# Redesigning a nanobody against a Larkinella YCII-related protein

The target is a YCII-related domain-containing protein from Larkinella.

Target sequence: MPTDFLVLFREPDGRTEPHDPVFAQQHQQHWQEWFSKYGQLGKLAGGQALTLEGRVLRRAEEPAEPGPHRVGTEIVGGYLLLKATDLEEATAIIRECPIFEAGGYAEIRPVMSRGNQ

Starting nanobody, numbered sequentially like the target: QVQLQESGGGLVQAGGSLRLSCAASGSTSNIVAMGWYRQAPGKLRELVAAISDGGSTKYADSVKGRFTISRDNAKNTVYLQMNSLKAEDTAVYYCNAKARQWLYYVDYWGQGTQVTVSS

A model of the two together, with the target as the first chain:
Amino acid sequence: MPTDFLVLFREPDGRTEPHDPVFAQQHQQHWQEWFSKYGQLGKLAGGQALTLEGRVLRRAEEPAEPGPHRVGTEIVGGYLLLKATDLEEATAIIRECPIFEAGGYAEIRPVMSRGNQ
Amino acid sequence: QVQLQESGGGLVQAGGSLRLSCAASGSTSNIVAMGWYRQAPGKLRELVAAISDGGSTKYADSVKGRFTISRDNAKNTVYLQMNSLKAEDTAVYYCNAKARQWLYYVDYWGQGTQVTVSS
């Protein structure tokens, strides 16, 4: 049975910087190809990019800090739910994705399922 | 989808000034940068000026000190103030908006506005 994997796409905070339009077009094309390939193979179960607005709550009784949460300049920019037989396959699928072209990277975590089925 | 409408082009004598405007409409919430490119006959389209959502600006060396880009975020409009115009500034000027989709950027382009600098 396929297992669910959460993929966190982590990015330097470069969303505010201009990008070369030729690079941007090629990068978009590479994402479209990757989505098409793995969508047709049934490996993509959902995912969204996140906005730059957010809140960080560190204690329930304290005011929220404006977010997103940052580690240095790095943020979580989006997530994906991936279907794979194991972590090795999930890693191989993500190794092909374009996140690395723009200085981002991916964290791949198996999702704990109810009953470990 | 983002639509961009330029205005303010025209014929001007060398040493003169023009102010270009570009208004963005449609799905504008994800625009992260706007700017101006230009293309003269027989040349490649080149960046003139850009301004990011955070206010950072970038200029081509050939226009630095003469052109100023500014942005009205409430109206999704950018302006290019062009001073001390030279014949070599003659080109079609295109507005550009860069929008975030998924984890990549999409460029939108205006139709272009002609700027002609006569000597």

All structures and outcomes here come from computation, not from experiment.

## CDR3 and its surroundings

What is the verdict on L103F with D107T in the nanobody?

Result: Strongly detrimental, by prediction. In CDR3, Leu103 packs against the target's Phe9, Trp31, Ala49, Gly77 and Ile99, while Asp107 has no steady partner. The variant cannot be placed reliably, perhaps because a rigid ring fits poorly in leucine's niche.

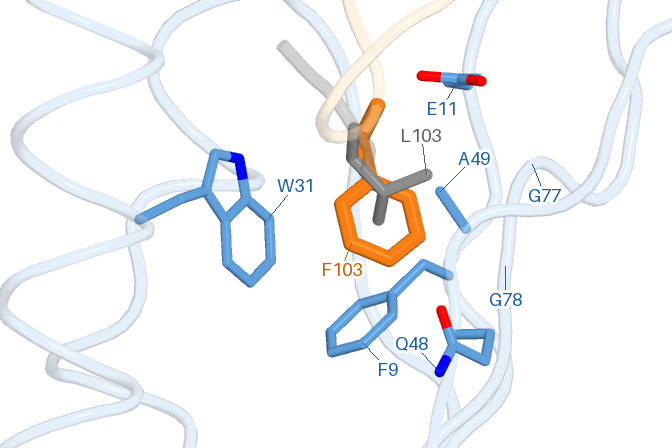
L103F near the target's Phe9, Trp31 and Ala49, with the old side chain gray, the new one orange and target residues blue. Each close-up shows one of several predicted models, with close polar atoms joined by dashes; the text counts only contacts that most of the models share.

Would V32W with Y105Q likely compromise the binder's hold?

Result: Yes, the predicted hold weakens. Val32 in CDR1 only grazes the target's Arg15, while Tyr105 lies against Arg15 and His19. No dependable pose emerges, and either added bulk or the missing tyrosine ring could be responsible.

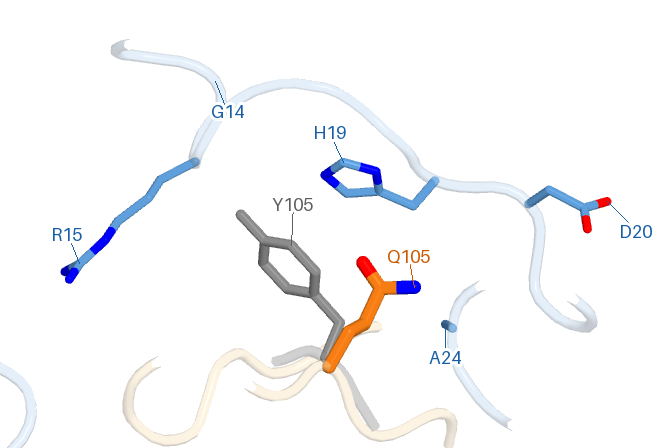
Y105Q laid onto the earlier pose, near the target's Arg15 and His19.

For binding, is Y104K with Y105M an upgrade or a downgrade?

Result: A large predicted downgrade. Tyr104 rests on the target's helix at His27, Gln28 and Trp31, and Tyr105 on its neighboring loop. Flexible chains probably make poor substitutes for these flat rings, and the model finds no convincing arrangement.

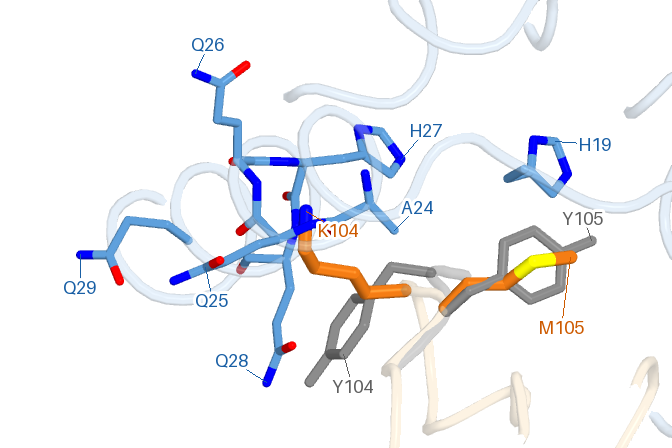
Y104K and Y105M laid onto the earlier pose, near the target's His19, His27 and Gln28.

Is K98Y with R100W a gain, a loss or a wash?

Result: A large predicted loss. Lys98 touches the target's His19, and Arg100 forms a salt bridge with its Glu11. Aromatic replacements remove both positive charges, ruling out that bridge, and leave the binding geometry uncertain.

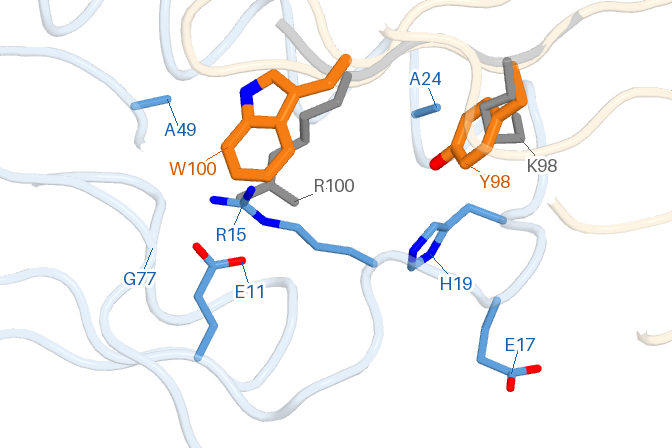
K98Y and R100W laid onto the earlier pose, near the target's Glu11 and His19.

What affinity change is expected from R100Y with Y104E?

Result: A large predicted decrease. The variant gives up both the charge that pairs with the target's Glu11 and the ring that covers its Trp31. With no trustworthy pose, the two costs cannot be separated.

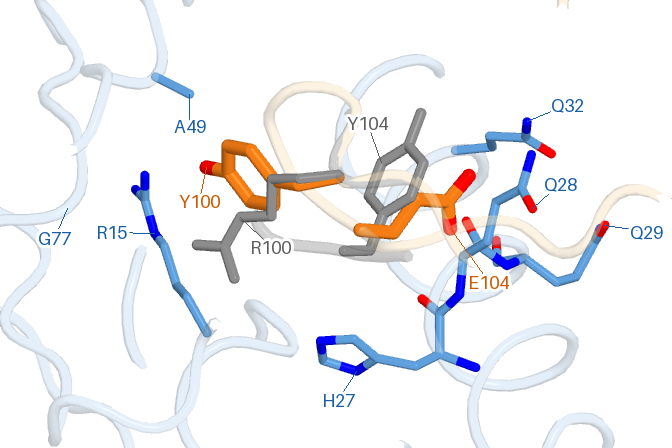
R100Y and Y104E laid onto the earlier pose, near the target's Arg15, His27 and Gln28.

What is the verdict on L103N with Y105H?

Result: Strongly detrimental in the model. Asparagine is a polar stand-in for a leucine in largely greasy surroundings, and histidine offers the target's Arg15 a smaller ring. Either could explain why the complex no longer settles. The starting design remains the current lead.

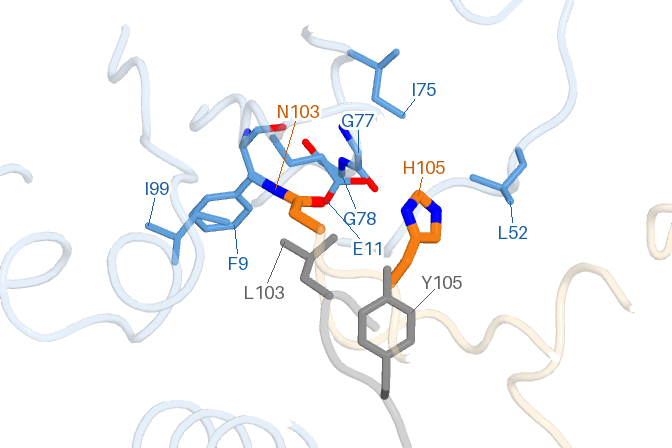
L103N and Y105H, with the target's Phe9, Gly77 and Ile99.

## CDR2 and the flanks of CDR3

Would S52A with D107Y likely compromise the hold?

Result: Unlikely; the predicted hold tightens, and this becomes the current lead. Neither original residue has a steady contact. Tyr107 now packs against the target's His19, Pro21 and Ala24, while Ala52 in CDR2 brushes Arg15. The binder's Lys98 also gains a hydrogen bond to the target's Gly14 backbone. The added ring surface plausibly helps, though the mutations are not tested separately.

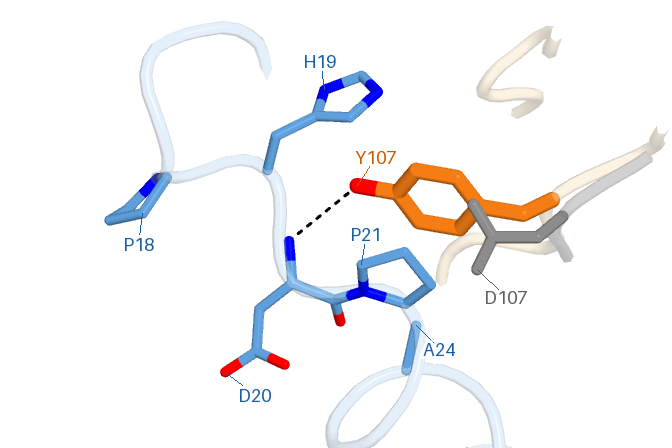
D107Y beside the target's His19, Pro21 and Ala24.

Is S56R with Q101P an upgrade or a downgrade?

Result: A predicted upgrade, so both mutations join the current lead. Their own contacts hardly explain it: replacing residues with no steady partners, Arg56 sits near the target's like-charged Arg70, and Pro101 just reaches its Ala49.

Elsewhere, the binder's Ala33 and Ala50 meet the target's Arg15 and Thr16, and framework Tyr37 hydrogen-bonds to the His19 backbone. Some packing by the binder's Lys98, Leu103 and Trp109 is lost. Proline may stiffen CDR3 in a useful shape.

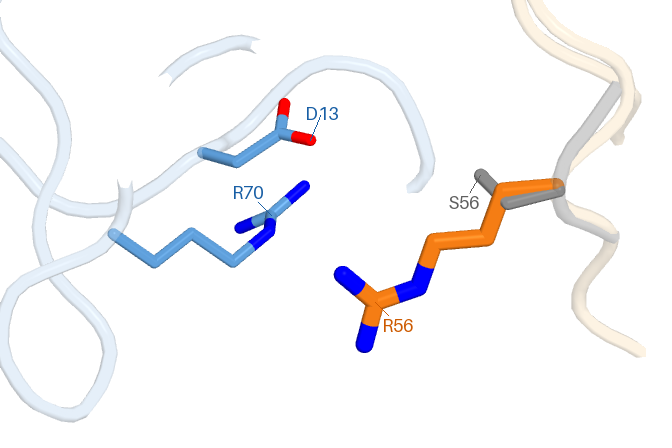
S56R near the target's Asp13 and Arg70, with the old binder laid onto the new pose.

Is L103A with Y107L a gain, a loss or a wash?

Result: A predicted loss. Ala103 keeps the target's Trp31, adding a hydrogen bond through its own backbone, but no longer reaches Phe9, Ala49 or Gly77. Leu107 retains tyrosine's partners, the target's His19 and Ala24, although the binder's Tyr37 and Trp109 stop packing on His19. New contacts from Lys98 and Trp102 apparently cannot make up for the thinner packing.

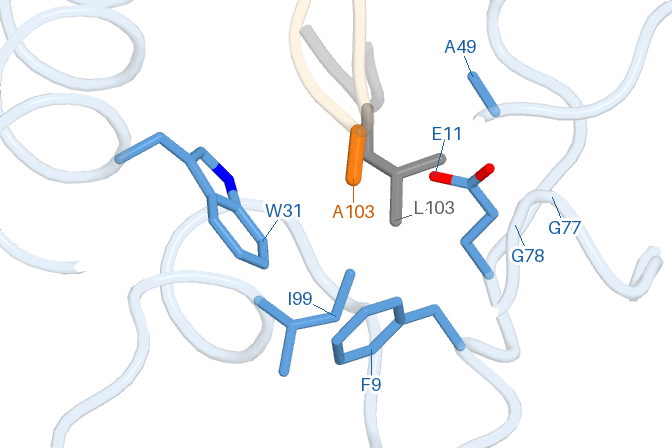
L103A, with the target's Phe9, Trp31, Ala49 and Gly77.

What affinity change is expected from A33L with D53N?

Result: A predicted decrease. In CDR1, Leu33 touches the target's Thr16 instead of Arg15. In CDR2, Asn53 loses the hydrogen bond that Asp53's backbone makes to Arg15. The binder's Tyr37, Ala50 and Ala52 also shed packing, suggesting that the larger leucine or the lost charge unsettles this snug patch.

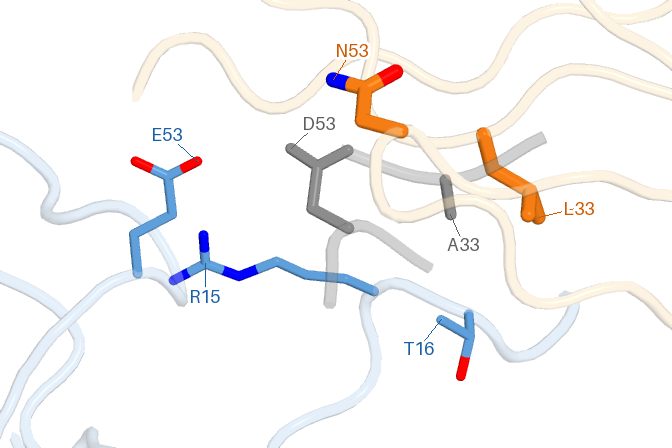
A33L and D53N near the target's Arg15 and Thr16.

## The aromatic and charged side chains of CDR3

What is the verdict on Y104K with Y107R?

Result: Strongly detrimental, as computed. Tyr104 covers the target's Gln28 and Trp31, and Tyr107 its His19 and Ala24. Long, charged chains probably suit these largely uncharged surfaces poorly, and no reliable complex is found.

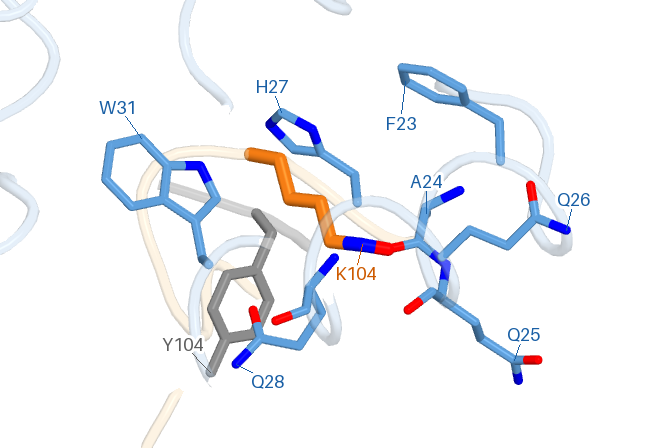
Y104K beside the target's His27, Gln28 and Trp31.

Would R100E with Y105R likely compromise the hold?

Result: Yes, severely, according to the prediction. Arg100 bridges to the target's Glu11 and hydrogen-bonds to the backbone of Leu50 and Gly77. Glu100 abandons these for a salt bridge with Arg15. Arg105 trades tyrosine's hydrogen bond to the Arg15 backbone for bonds to Gly14, Glu17 and His19, while the binder's Ala33 and Tyr37 lose contacts. Fresh polar bonds do not seem to replace the original anchoring.

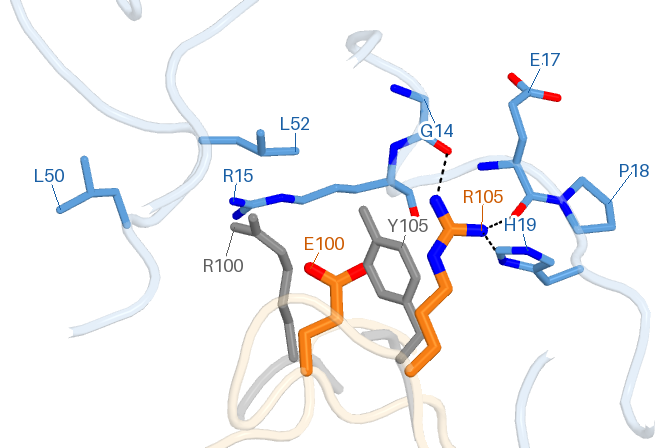
R100E and Y105R, with the target's Gly14, Arg15, Glu17 and His19.

Is K98R with W102L an upgrade or a downgrade?

Result: A large predicted downgrade. Lys98 hydrogen-bonds to the target's backbone at Gly14, Arg15 and Glu17, while Trp102 spreads across its Phe9, Trp31, Phe35 and Gly47 to Ala49. The variant's position is unresolved. Arginine preserves charge but changes geometry, and leucine probably underfills tryptophan's place.

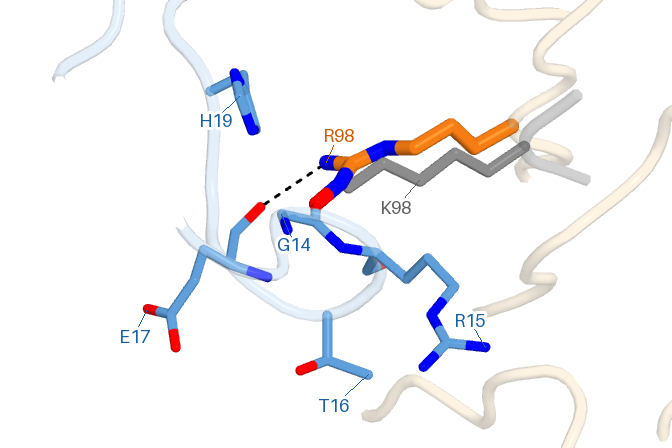
K98R beside the target's Gly14, Arg15 and Glu17.

Is Y104D with Y107F a gain, a loss or a wash?

Result: A large predicted loss, with no credible pose. Phe107 keeps a ring for the target's His19, whereas Asp104 offers only a short, charged group to Trp31. The latter looks the likelier cause, but neither is isolated.

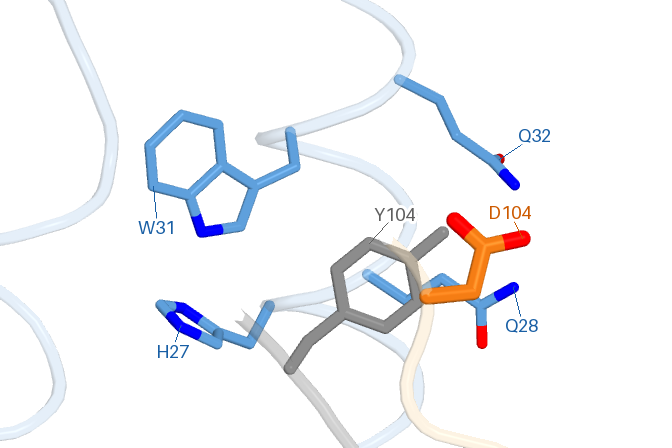
Y104D laid onto the earlier pose, near the target's Gln28 and Trp31.

## CDR2 and the target's loop

What affinity change is expected from A52P with Y107D?

Result: A predicted decrease. Pro52 contacts the target's Thr16 in place of Arg15, and returning to Asp107 forfeits packing on His19 and Ala24. The binder's Tyr37 also loses His19, though Tyr105 picks it up. This fits a role for nonpolar bulk at 107, with proline a possible extra cost.

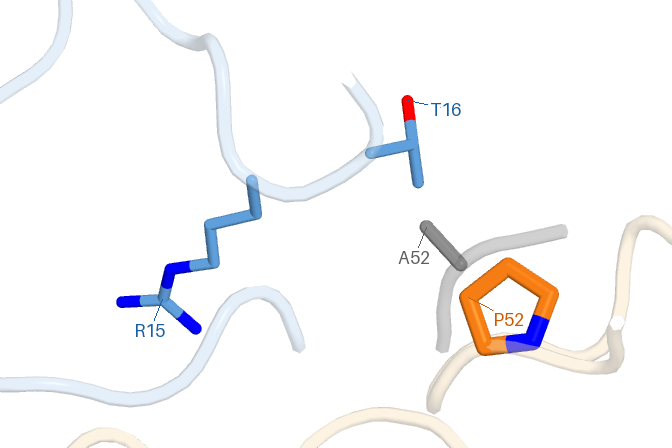
A52P near the target's Arg15 and Thr16.

What is the verdict on S29F with K58R?

Result: Beneficial by prediction, and both mutations enter the current lead. Position 29 in CDR1 has no steady target contact before or after. Arg58 keeps lysine's packing on the target's Thr16 and salt bridge with Glu17, and also reaches Pro18. Its broader tip may explain the gain, though an indirect effect of Phe29 remains possible.

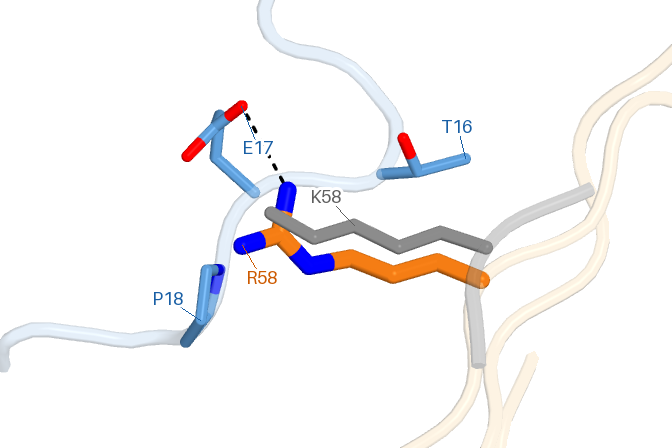
K58R beside the target's Thr16, Glu17 and Pro18.

Would R58L with R100Q likely compromise the hold?

Result: Yes, the predicted hold weakens sharply. Leu58 merely skims the target's Pro18, and Gln100 its Arg15. The salt bridges to Glu17 and Glu11 disappear, along with Arg100's hydrogen bonds to the target's backbone. Shorter, neutral chains apparently cannot do the arginines' work.

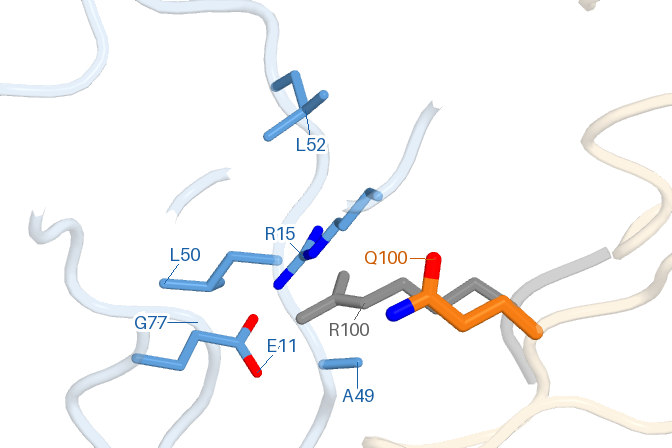
R100Q, with the target's Glu11, Arg15, Leu50 and Gly77.

## What this target wants

The best design carries S29F, S52A, S56R, K58R, Q101P and D107Y. Its predicted binding is far better than the start's, with moderate confidence in the modelled interface.

Final sequence: QVQLQESGGGLVQAGGSLRLSCAASGSTFNIVAMGWYRQAPGKLRELVAAIADGGRTRYADSVKGRFTISRDNAKNTVYLQMNSLKAEDTAVYYCNAKARPWLYYVYYWGQGTQVTVSS

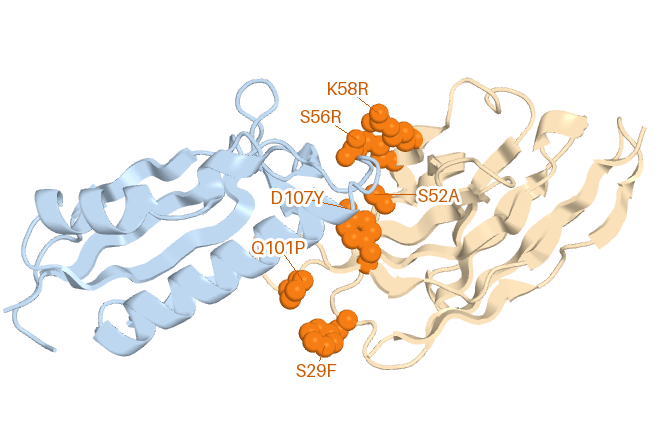
The final complex, with the target pale blue, the binder pale orange and side chains that differ from the start as orange spheres.

Every variant changes a pair of residues, so individual preferences are inferences. The predictions favor keeping the binder's Trp102, Leu103 and Tyr104 against the hydrophobic patch around the target's Phe9 and Trp31, with Tyr105 on Arg15 and Tyr107 on His19 and Ala24.

They also favor well-placed positive charges: Arg100 for the target's Glu11, Arg58 for Glu17 and Lys98 for the loop's backbone. Arg56 pairs with the target's Asp13 in the final model, though it also lies near like-charged Arg15. Small residues at binder positions 33 and 52 appear to leave room for that loop, while framework Tyr37 and Trp109 meet its His19.

The predictions argue against removing Arg100's charge, shrinking or swapping the residues at 102 and 103, and replacing the CDR3 tyrosines with charged side chains. The modelled gains come from variants that preserve this core and change positions around its edge.